Biochemist: The target is a corrinoid adenosyltransferase from Micrococcales, possibly a single domain of it: MNELGYTHSGDSGQTDFGGHGTIPKTDVRVVAYAECDAANASIAVTLAGGALPPQLVATLVSVQNDLFDLATDLSIPFNSPTPAKARIIPGHTERIERAIEHFEQEAGDLSGMLLPGGTLAGALLYQARSVVRRAEVAIWRAVEEHPDTVNIECARYMNRVSGLLFVMARGANAEHGDVLWVPESSVSMPAEPVEETGGESH

The starting nanobody, numbered sequentially along its chain, is: QVQLVESGGGLVQAGGSLRLSCAASRSDVTLSVMGWYRQAPGKQRELVADILRSGVLIYADSVKGRFTIARDNAKNTAYLQMNSLKPEDTAVYYCNAEEAEKEWGGLWGQGTQVTVSS

Here is the predicted structure of the unmutated complex.
Amino acid sequence: MNELGYTHSGDSGQTDFGGHGTIPKTDVRVVAYAECDAANASIAVTLAGGALPPQLVATLVSVQNDLFDLATDLSIPFNSPTPAKARIIPGHTERIERAIEHFEQEAGDLSGMLLPGGTLAGALLYQARSVVRRAEVAIWRAVEEHPDTVNIECARYMNRVSGLLFVMARGANAEHGDVLWVPESSVSMPAEPVEETGGESH
Amino acid sequence: QVQLVESGGGLVQAGGSLRLSCAASRSDVTLSVMGWYRQAPGKQRELVADILRSGVLIYADSVKGRFTIARDNAKNTAYLQMNSLKPEDTAVYYCNAEEAEKEWGGLWGQGTQVTVSS
Repeated sequence: MNELGYTHSGDSGQTDFGGHGTIPKTDVRVVAYAECDAANASIAVTLAGGALPPQLVATLVSVQNDLFDLATDLSIPFNSPTPAKARIIPGHTERIERAIEHFEQEAGDLSGMLLPGGTLAGALLYQARSVVRRAEVAIWRAVEEHPDTVNIECARYMNRVSGLLFVMARGANAEHGDVLWVPESSVSMPAEPVEETGGESH
Repeated sequence: QVQLVESGGGLVQAGGSLRLSCAASRSDVTLSVMGWYRQAPGKQRELVADILRSGVLIYADSVKGRFTIARDNAKNTAYLQMNSLKPEDTAVYYCNAEEAEKEWGGLWGQGTQVTVSS
């Protein structure tokens, strides 16, 4: 040990990962945990910068608490005989599904694939959704590789959070209007006399 | 719209067997996960079994060794073989699936009653 008295824990490409013990930093469970942390931080940025209505704020803060519970769940083997401090259960997922139904009423019918963007609030919500979707993929990978020790409800929960953020972003853009994707528009000639595609607003 | 249609529930004596089926109304969609949850009176809904499209199997501890889940990806159909049934298996069983190409949300069946008498 050098005179500075420090060991560089983690220099070996290993990390202590809760009840799973010391495992590689590249383990899919460690990646899932890190992506959950990033998703929570992205929601924090949205809350700080989005000037969101109080009901959206309250819902997103409750999601941040659930994401802390989810990260804790990932760090404790699901087959552990010892009761975990926190687990994601179907009730968590069902609450998000009800929130989706609530906010979806404000967004209107979806007429096509959307480009992210719009108001600042809408754009931040779409960005948070992208980070949440990346976290969801990482959790599904962890479930695939460790089906006995990773709680699949974490993946379902994260999927529903991405849906929640989608409908919230559409709602935040209600007066601005959605921007529709037009396949190959940048490299095609106008081919048919059809209605315009792209952003419509009312 | 994809619907899930369940069948195979009923009344059975303890130690008996039942086979549940769940068929999606369309075979042209991709279901990343199919499985069952159950809910007994006064209890929260709980996972029973899942089967991922990759073939990965997940069972609740209370049913391991007694229940077997399988799926036919071509027909978008899942099967739950329930052996050595116990009275505590009495519940409404709900088929669940996750549609891969939707923005969010799972698919739920209407539920089928399983009653195990002593």

Structural biologist: All structures and binding effects here are computed, not measured, and reflect how a structure prediction model judges the interface.

Biochemist: What happens with Val56→Gln and Ile58→Leu in the binder's CDR2, plus Glu103→Asn in CDR3?

Structural biologist: Val56 rests against the target's Glu144 and Pro147, Ile58 against its Ile152, and Glu103 forms a salt bridge with its Arg129. Predicted binding is greatly reduced, so the starting design remains the baseline. The variant cannot be placed reliably. Lost charge or disturbed nonpolar packing could be responsible.

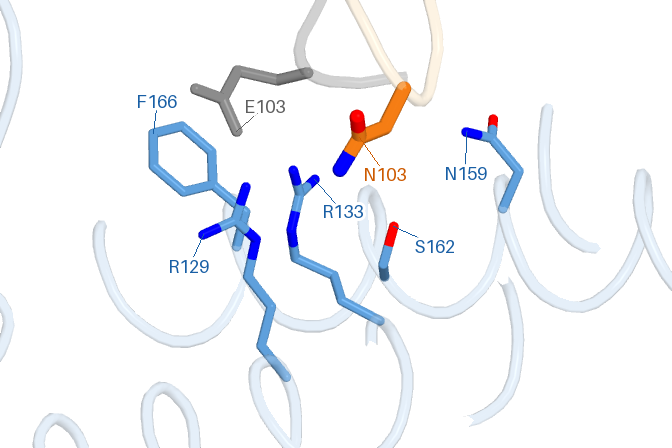
Glu103→Asn near Arg129 and Arg133, with the old side chain gray, the new one orange and target residues blue. Each close-up shows one of several predicted models, with close polar atoms joined by dashes; a bond that most other predictions lack is treated as absent in the text.

Biochemist: How about Ser32→Lys in CDR1, with Glu101→Tyr and Lys102→Pro in CDR3?

Structural biologist: None of the old residues touches the target consistently. The predicted effect is positive, and this becomes the baseline. Lys32 pairs with the target's Glu136 and lies against its Trp140, while Tyr101 packs against its Arg133, which also hydrogen bonds to the Pro102 backbone. The binder's Glu98 and Trp108 gain hydrogen bonds to the target's Asn159 and Glu97, respectively, although Glu103 loses its salt bridge. Engaging idle positions probably helps, but the credit is shared.

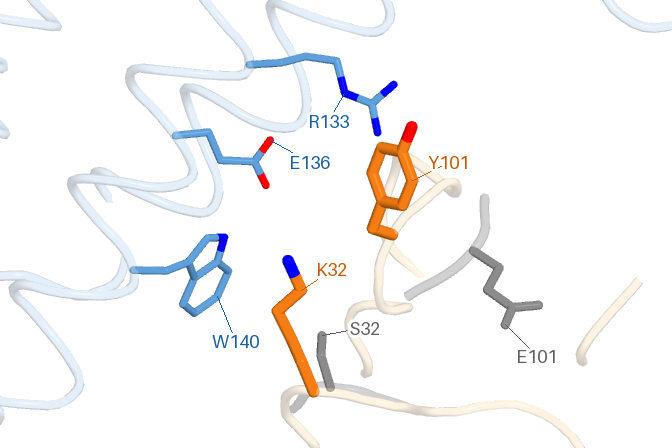
Ser32→Lys and Glu101→Tyr with the target's Arg133, Glu136 and Trp140.

Biochemist: And Lys32→Tyr, Leu52→Phe and Gly106→Asn?

Structural biologist: Lys32 holds the target's Glu136 and Trp140, Leu52 in CDR2 meets its Glu144, and Gly106 in CDR3 grazes its Arg160. This is a far poorer predicted binder, and the baseline stays. No dependable pose emerges. Tyrosine cannot keep lysine's salt bridge, and the added bulk may crowd the interface.

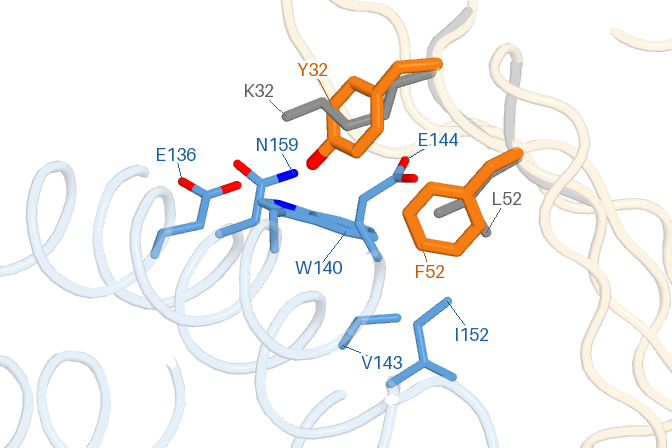
Leu52→Phe and Lys32→Tyr with the target's Glu136, Trp140 and Glu144.

Biochemist: What about Asp50→Glu in CDR2, with Asn96→Ser and Gly105→Glu in CDR3?

Structural biologist: Asp50 sits against the target's Ile152, Asn96 brushes its Arg156 and Arg160, and the Gly105 backbone hydrogen bonds to its Asn159. The predicted effect is strongly negative, so these are dropped. The binding position becomes uncertain. Either glutamate might be hard to accommodate, but the replacements cannot be judged separately.

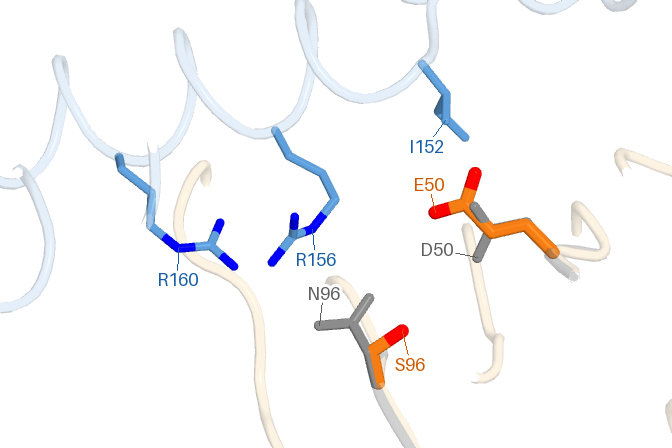
Asp50→Glu and Asn96→Ser with the target's Ile152, Arg156 and Arg160.

Biochemist: Suppose Val33→Ala in CDR1 joins Glu99→Leu and Trp104→Glu in CDR3?

Structural biologist: Val33 contacts the target's Trp140, Glu99 has no lasting partner, and Trp104 nestles against the target's Ile100, Gly163 and Phe166. Predicted binding is improved, and all three enter the baseline. Ala33 still meets Trp140, and Leu99 skims the target's Asn159. Glu104 forms salt bridges with the target's Arg129 and Arg133, and packs and hydrogen bonds with its Ser162. The binder's Lys32 now pairs with the target's Glu144, and Tyr101 reaches its Val137. An acid between arginines plausibly repays the lost aromatic packing, though that replacement is not isolated.

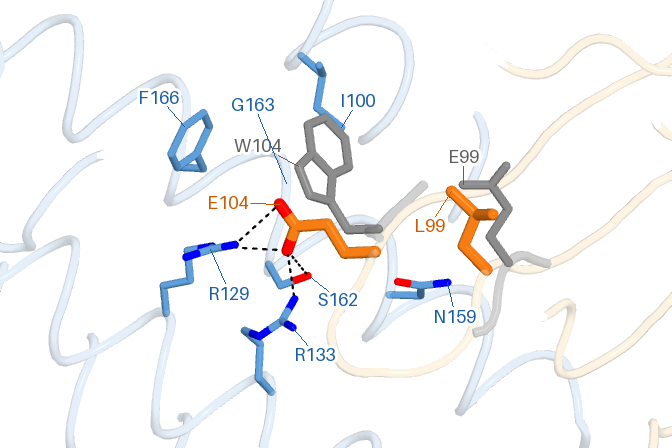
Trp104→Glu and Glu99→Leu with the target's Arg129, Arg133, Ser162 and Phe166.

Biochemist: Where do Val56→Glu, Ile58→Val and Gly106→Trp lead?

Structural biologist: Val56 and Ile58 cover the target's Pro147 and Ile152, while Gly106 lightly touches its Asn159 and Arg160. Predicted binding is sharply reduced, leaving the baseline in place. With no trustworthy pose, I can only suggest that tryptophan needs too much room or that the nonpolar CDR2 contacts suffer.

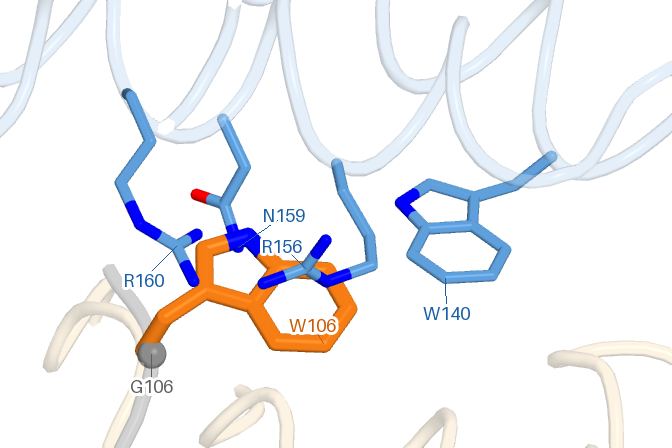
Gly106→Trp with the target's Arg156, Asn159 and Arg160.

Biochemist: What of Ser54→Arg in CDR2, with Leu99→Glu and Pro102→Ser?

Structural biologist: Ser54 hydrogen bonds to the target's Glu144, Leu99 skims its Asn159, and the Pro102 backbone bonds to its Arg133. The variant is a much poorer predicted binder and is set aside. Arg54 hardly reaches Glu144 despite their opposite charges, Glu99 only skims Asn159, and Ser102 lacks the backbone bond. The binder's Lys32 loses its salt bridge, Tyr101 leaves the target's Val137, and Glu103 takes its Arg129 from Glu104. These shifts suggest the loops sit differently.

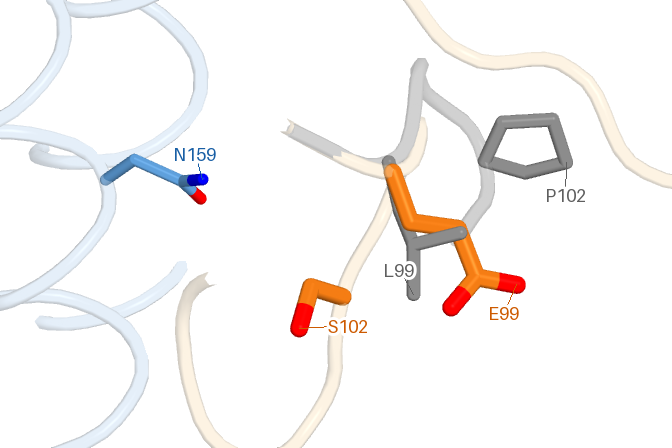
Pro102→Ser and Leu99→Glu with the target's Asn159.

Biochemist: What does Gly105→Leu do alone?

Structural biologist: Gly105 makes the backbone hydrogen bond to the target's Asn159. The predicted effect is large and negative, so glycine stays. Leu105 only brushes Asn159, and the binder's Tyr101 and Pro102 lose the target's Val137 and Arg133, respectively. Lys32 switches from the target's Glu144 to Glu136. Glycine probably permits a close approach or backbone shape that larger residues disfavor, consistent with the earlier Glu105 variant.

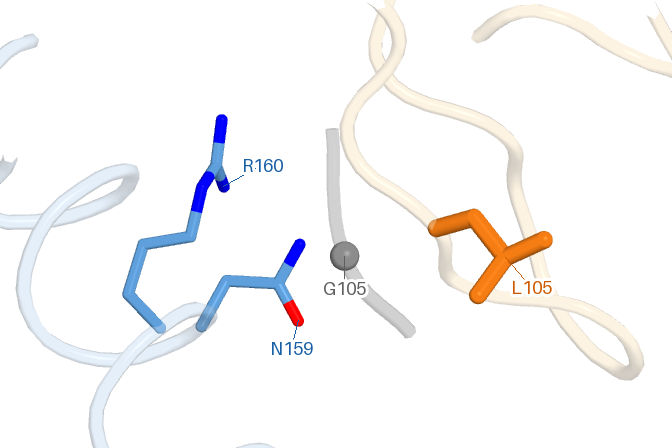
Gly105→Leu with the target's Asn159 and Arg160.

Biochemist: And Gly106→Ser, next door?

Structural biologist: Gly106 has only glancing contact with the target's Asn159 and Arg160. Predicted binding is greatly reduced, and the baseline holds. Ser106 actually gains a hydrogen bond to Arg160, so the contacts do not explain the result. The loop may need glycine's conformational freedom.

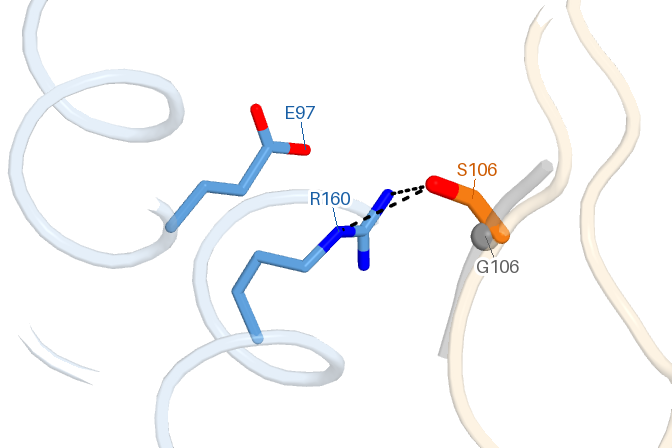
Gly106→Ser with the target's Glu97 and Arg160.

Biochemist: How does Pro102→Val fare?

Structural biologist: The Pro102 backbone accepts a hydrogen bond from the target's Arg133. Valine gives a far poorer predicted binder, so proline is kept. Val102 scarcely touches Arg133, which instead bonds to the binder's Tyr101 backbone and packs against Glu104. Glu104 stops packing against the target's Ser162, and Lys32 again trades its Glu144 partner for Glu136. Proline's ring likely holds CDR3 in a favorable shape, something the earlier serine could not do either.

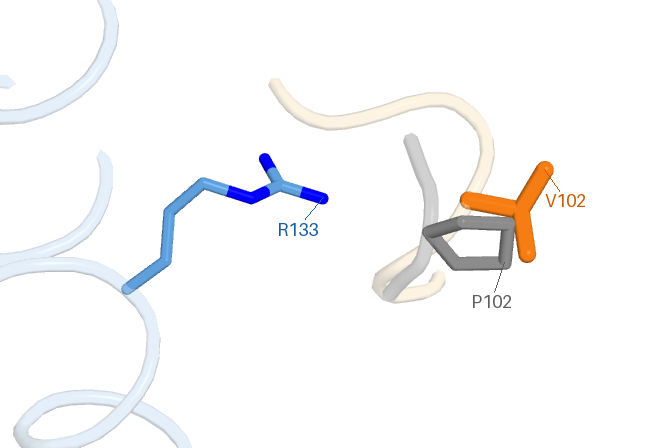
Pro102→Val with the target's Arg133.

Biochemist: What follows from Val56→Arg, Tyr101→Asp and Gly106→Tyr?

Structural biologist: Val56 meets the target's Pro147, Tyr101 lies across its Arg133 and Val137, and Gly106 grazes its Asn159 and Arg160. The predicted effect is strongly negative, and none is retained. The complex has no convincing arrangement. Aspartate lacks tyrosine's broad packing surface, though losing Gly106 might be enough by itself.

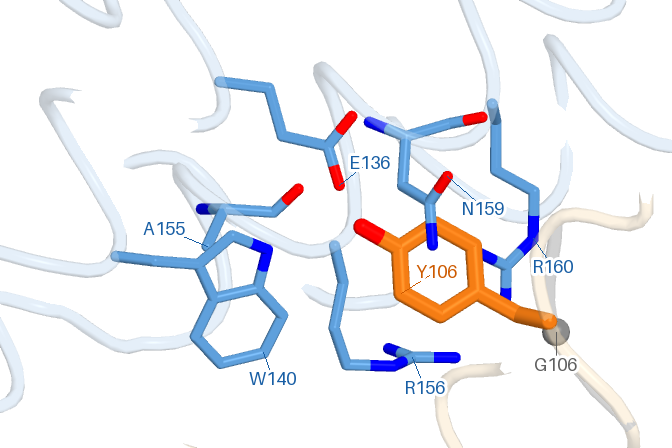
Gly106→Tyr with the target's Arg156, Asn159 and Arg160.

Biochemist: And Ala33→Thr, Leu52→Pro and Ile58→Val?

Structural biologist: The old residues rest on the target's Trp140, Glu144 and Ile152, respectively. Predicted binding is heavily reduced, so the baseline is unchanged. The variant's placement is unreliable. Proline could distort the strand entering the CDR2 loop, and valine may fall short of Ile152, but neither is examined alone.

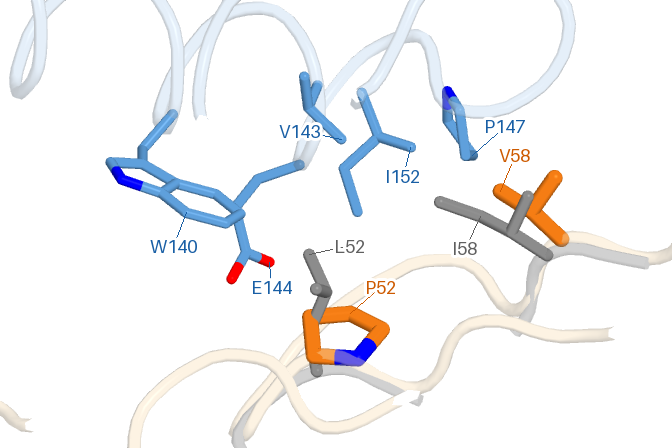
Leu52→Pro and Ile58→Val with the target's Trp140, Glu144 and Ile152.

Biochemist: What about Lys32→Ser, Glu98→Asp and Pro102→Lys?

Structural biologist: Lys32 engages the target's Trp140 and Glu144, and Pro102 its Arg133. Glu98, in CDR3, forms salt bridges with the target's Arg156 and Arg160, hydrogen bonds to its Asn159 and packs against Trp140 and Arg156. This is a much poorer predicted binder and goes no further. No credible pose results. Aspartate keeps the charge but may be too short for that network, and the other replacements also remove interface residues.

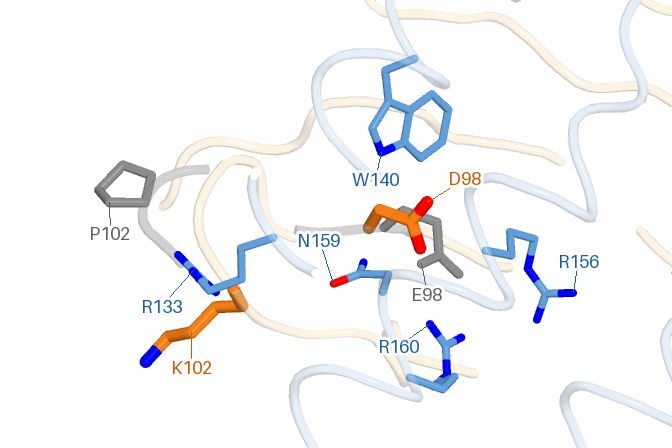
Glu98→Asp and Pro102→Lys with the target's Arg133, Arg156 and Arg160.

Biochemist: What does Asp50→Ser do?

Structural biologist: Asp50 lies against the target's Ile152, and no longer has the salt bridge to its Arg156 seen in the starting design. The predicted effect is positive, making this the baseline. Ser50 only grazes Ile152, but the binder's framework Tyr37 gains packing against the target's Glu153, and Leu52 against its Trp140. Removing an unpaired charge beside a nonpolar residue may let the surfaces settle together, which also fits the earlier Glu50 variant.

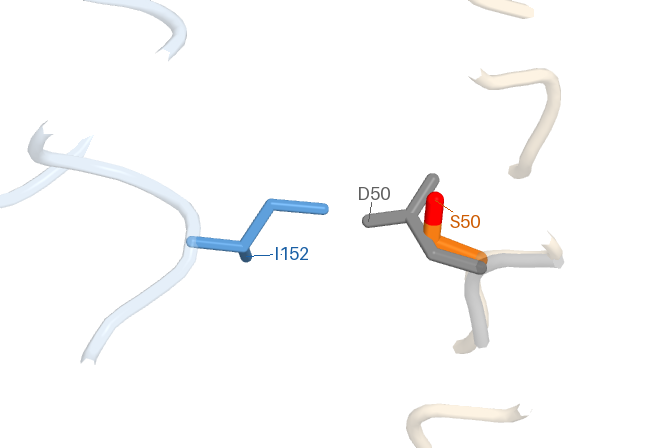
Asp50→Ser with the target's Ile152.

Biochemist: With Ser50 in place, how does Gly106→Ser behave?

Structural biologist: Gly106 still just touches the target's Asn159 and Arg160. Predicted binding is reduced, plainly though less severely than before, and glycine remains. Ser106 again hydrogen bonds to Arg160, but the binder's Asn96 and Trp108 lose hydrogen bonds to the target's Arg156 and Glu97, respectively, and Leu52 leaves its Trp140. A side chain here may nudge the base of CDR3 out of position.

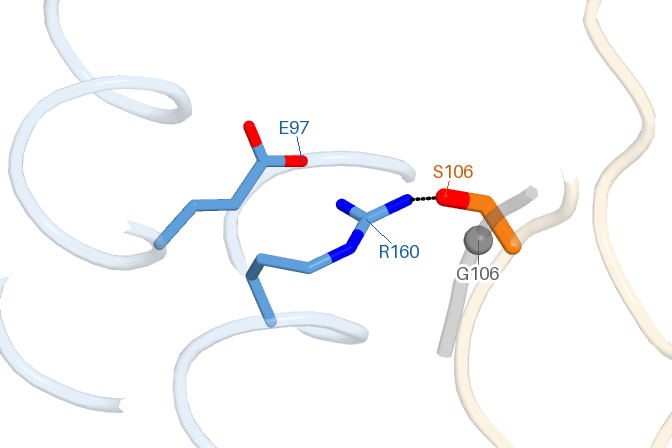
Gly106→Ser with the target's Glu97 and Arg160.

Biochemist: How about Lys32→Ser, Leu99→Asp and Tyr101→Glu?

Structural biologist: Lys32 holds the target's Trp140 and Glu144, Leu99 skims its Asn159, and Tyr101 covers its Arg133 and Val137. The predicted effect is strongly negative, so the baseline stands. Ser32 and Asp99 make only faint contact, and Glu101 makes none consistently. The binder's Glu104 loses its salt bridges, Glu103 picks up the target's Arg129, and Pro102 packs against Arg133 without its hydrogen bond. Extra acids apparently cannot substitute for well-placed packing, even near arginines.

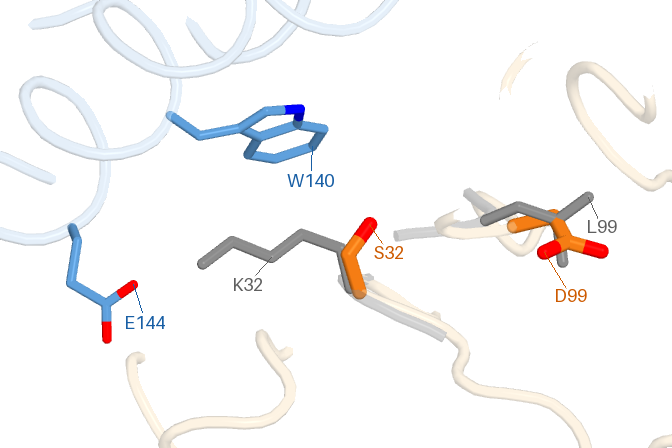
Lys32→Ser and Leu99→Asp with the target's Trp140 and Glu144.

Biochemist: And Ser54→Val?

Structural biologist: Ser54 donates a hydrogen bond to the target's Glu144. Predicted binding is greatly reduced, so serine stays. No reliable pose is found. Valine has no hydroxyl, and the earlier arginine hardly reached Glu144, suggesting that this spot suits a short hydrogen bond donor.

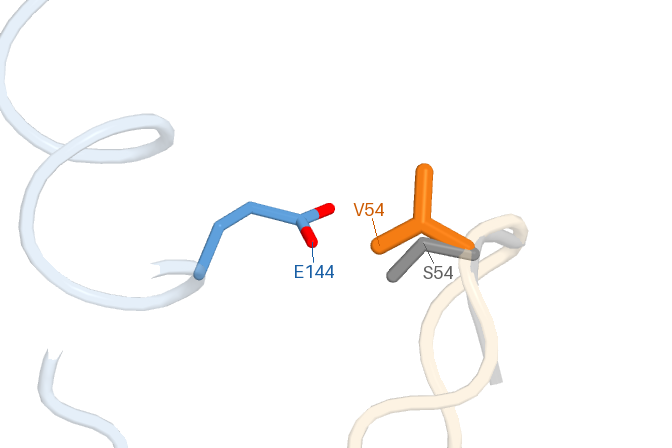
Ser54→Val with the target's Glu144.

Biochemist: Which design comes out best overall?

Structural biologist: The Asp50→Ser variant, which also carries Ser32→Lys, Val33→Ala, Glu99→Leu, Glu101→Tyr, Lys102→Pro and Trp104→Glu. It is a far better predicted binder than the start, with a confidently modelled interface: QVQLVESGGGLVQAGGSLRLSCAASRSDVTLKAMGWYRQAPGKQRELVASILRSGVLIYADSVKGRFTIARDNAKNTAYLQMNSLKPEDTAVYYCNAELAYPEEGGLWGQGTQVTVSS

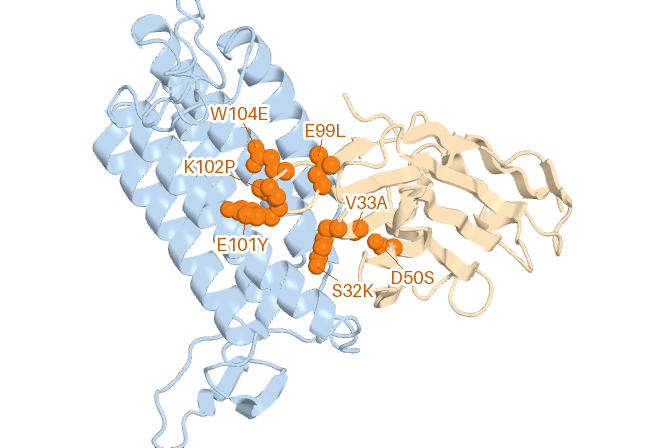
The final complex, with the target pale blue, the binder pale orange and side chains that differ from the start as orange spheres.

Biochemist: So what does this target want from a binder?

Structural biologist: The predictions favor precisely placed acids against its helical arginines: binder Glu98 for target Arg156 and Arg160, and binder Glu104 for target Arg129 and Arg133. The target's Glu144 suits a lysine at binder position 32 and a small donor at 54. Packing comes from binder Lys32, Ala33 and Leu52 around target Trp140, an aromatic at 101 over target Arg133 and Val137, and nonpolar residues at 56 and 58 against target Pro147 and Ile152. The binder's Tyr37, Arg45, Asn96 and Trp108 add polar contacts with the target's Glu153, Glu94, Arg156 and Glu97, respectively.

Single replacements give the firmest evidence, favoring small, neutral Ser50, along with Ser54, Pro102, Gly105 and Gly106 in the binder. The other preferences rest on grouped replacements or modelled contacts. The predictions argue against an acid at 50, a nonpolar residue at 54, losing the proline, or adding side chains at either glycine, even one that makes a new hydrogen bond.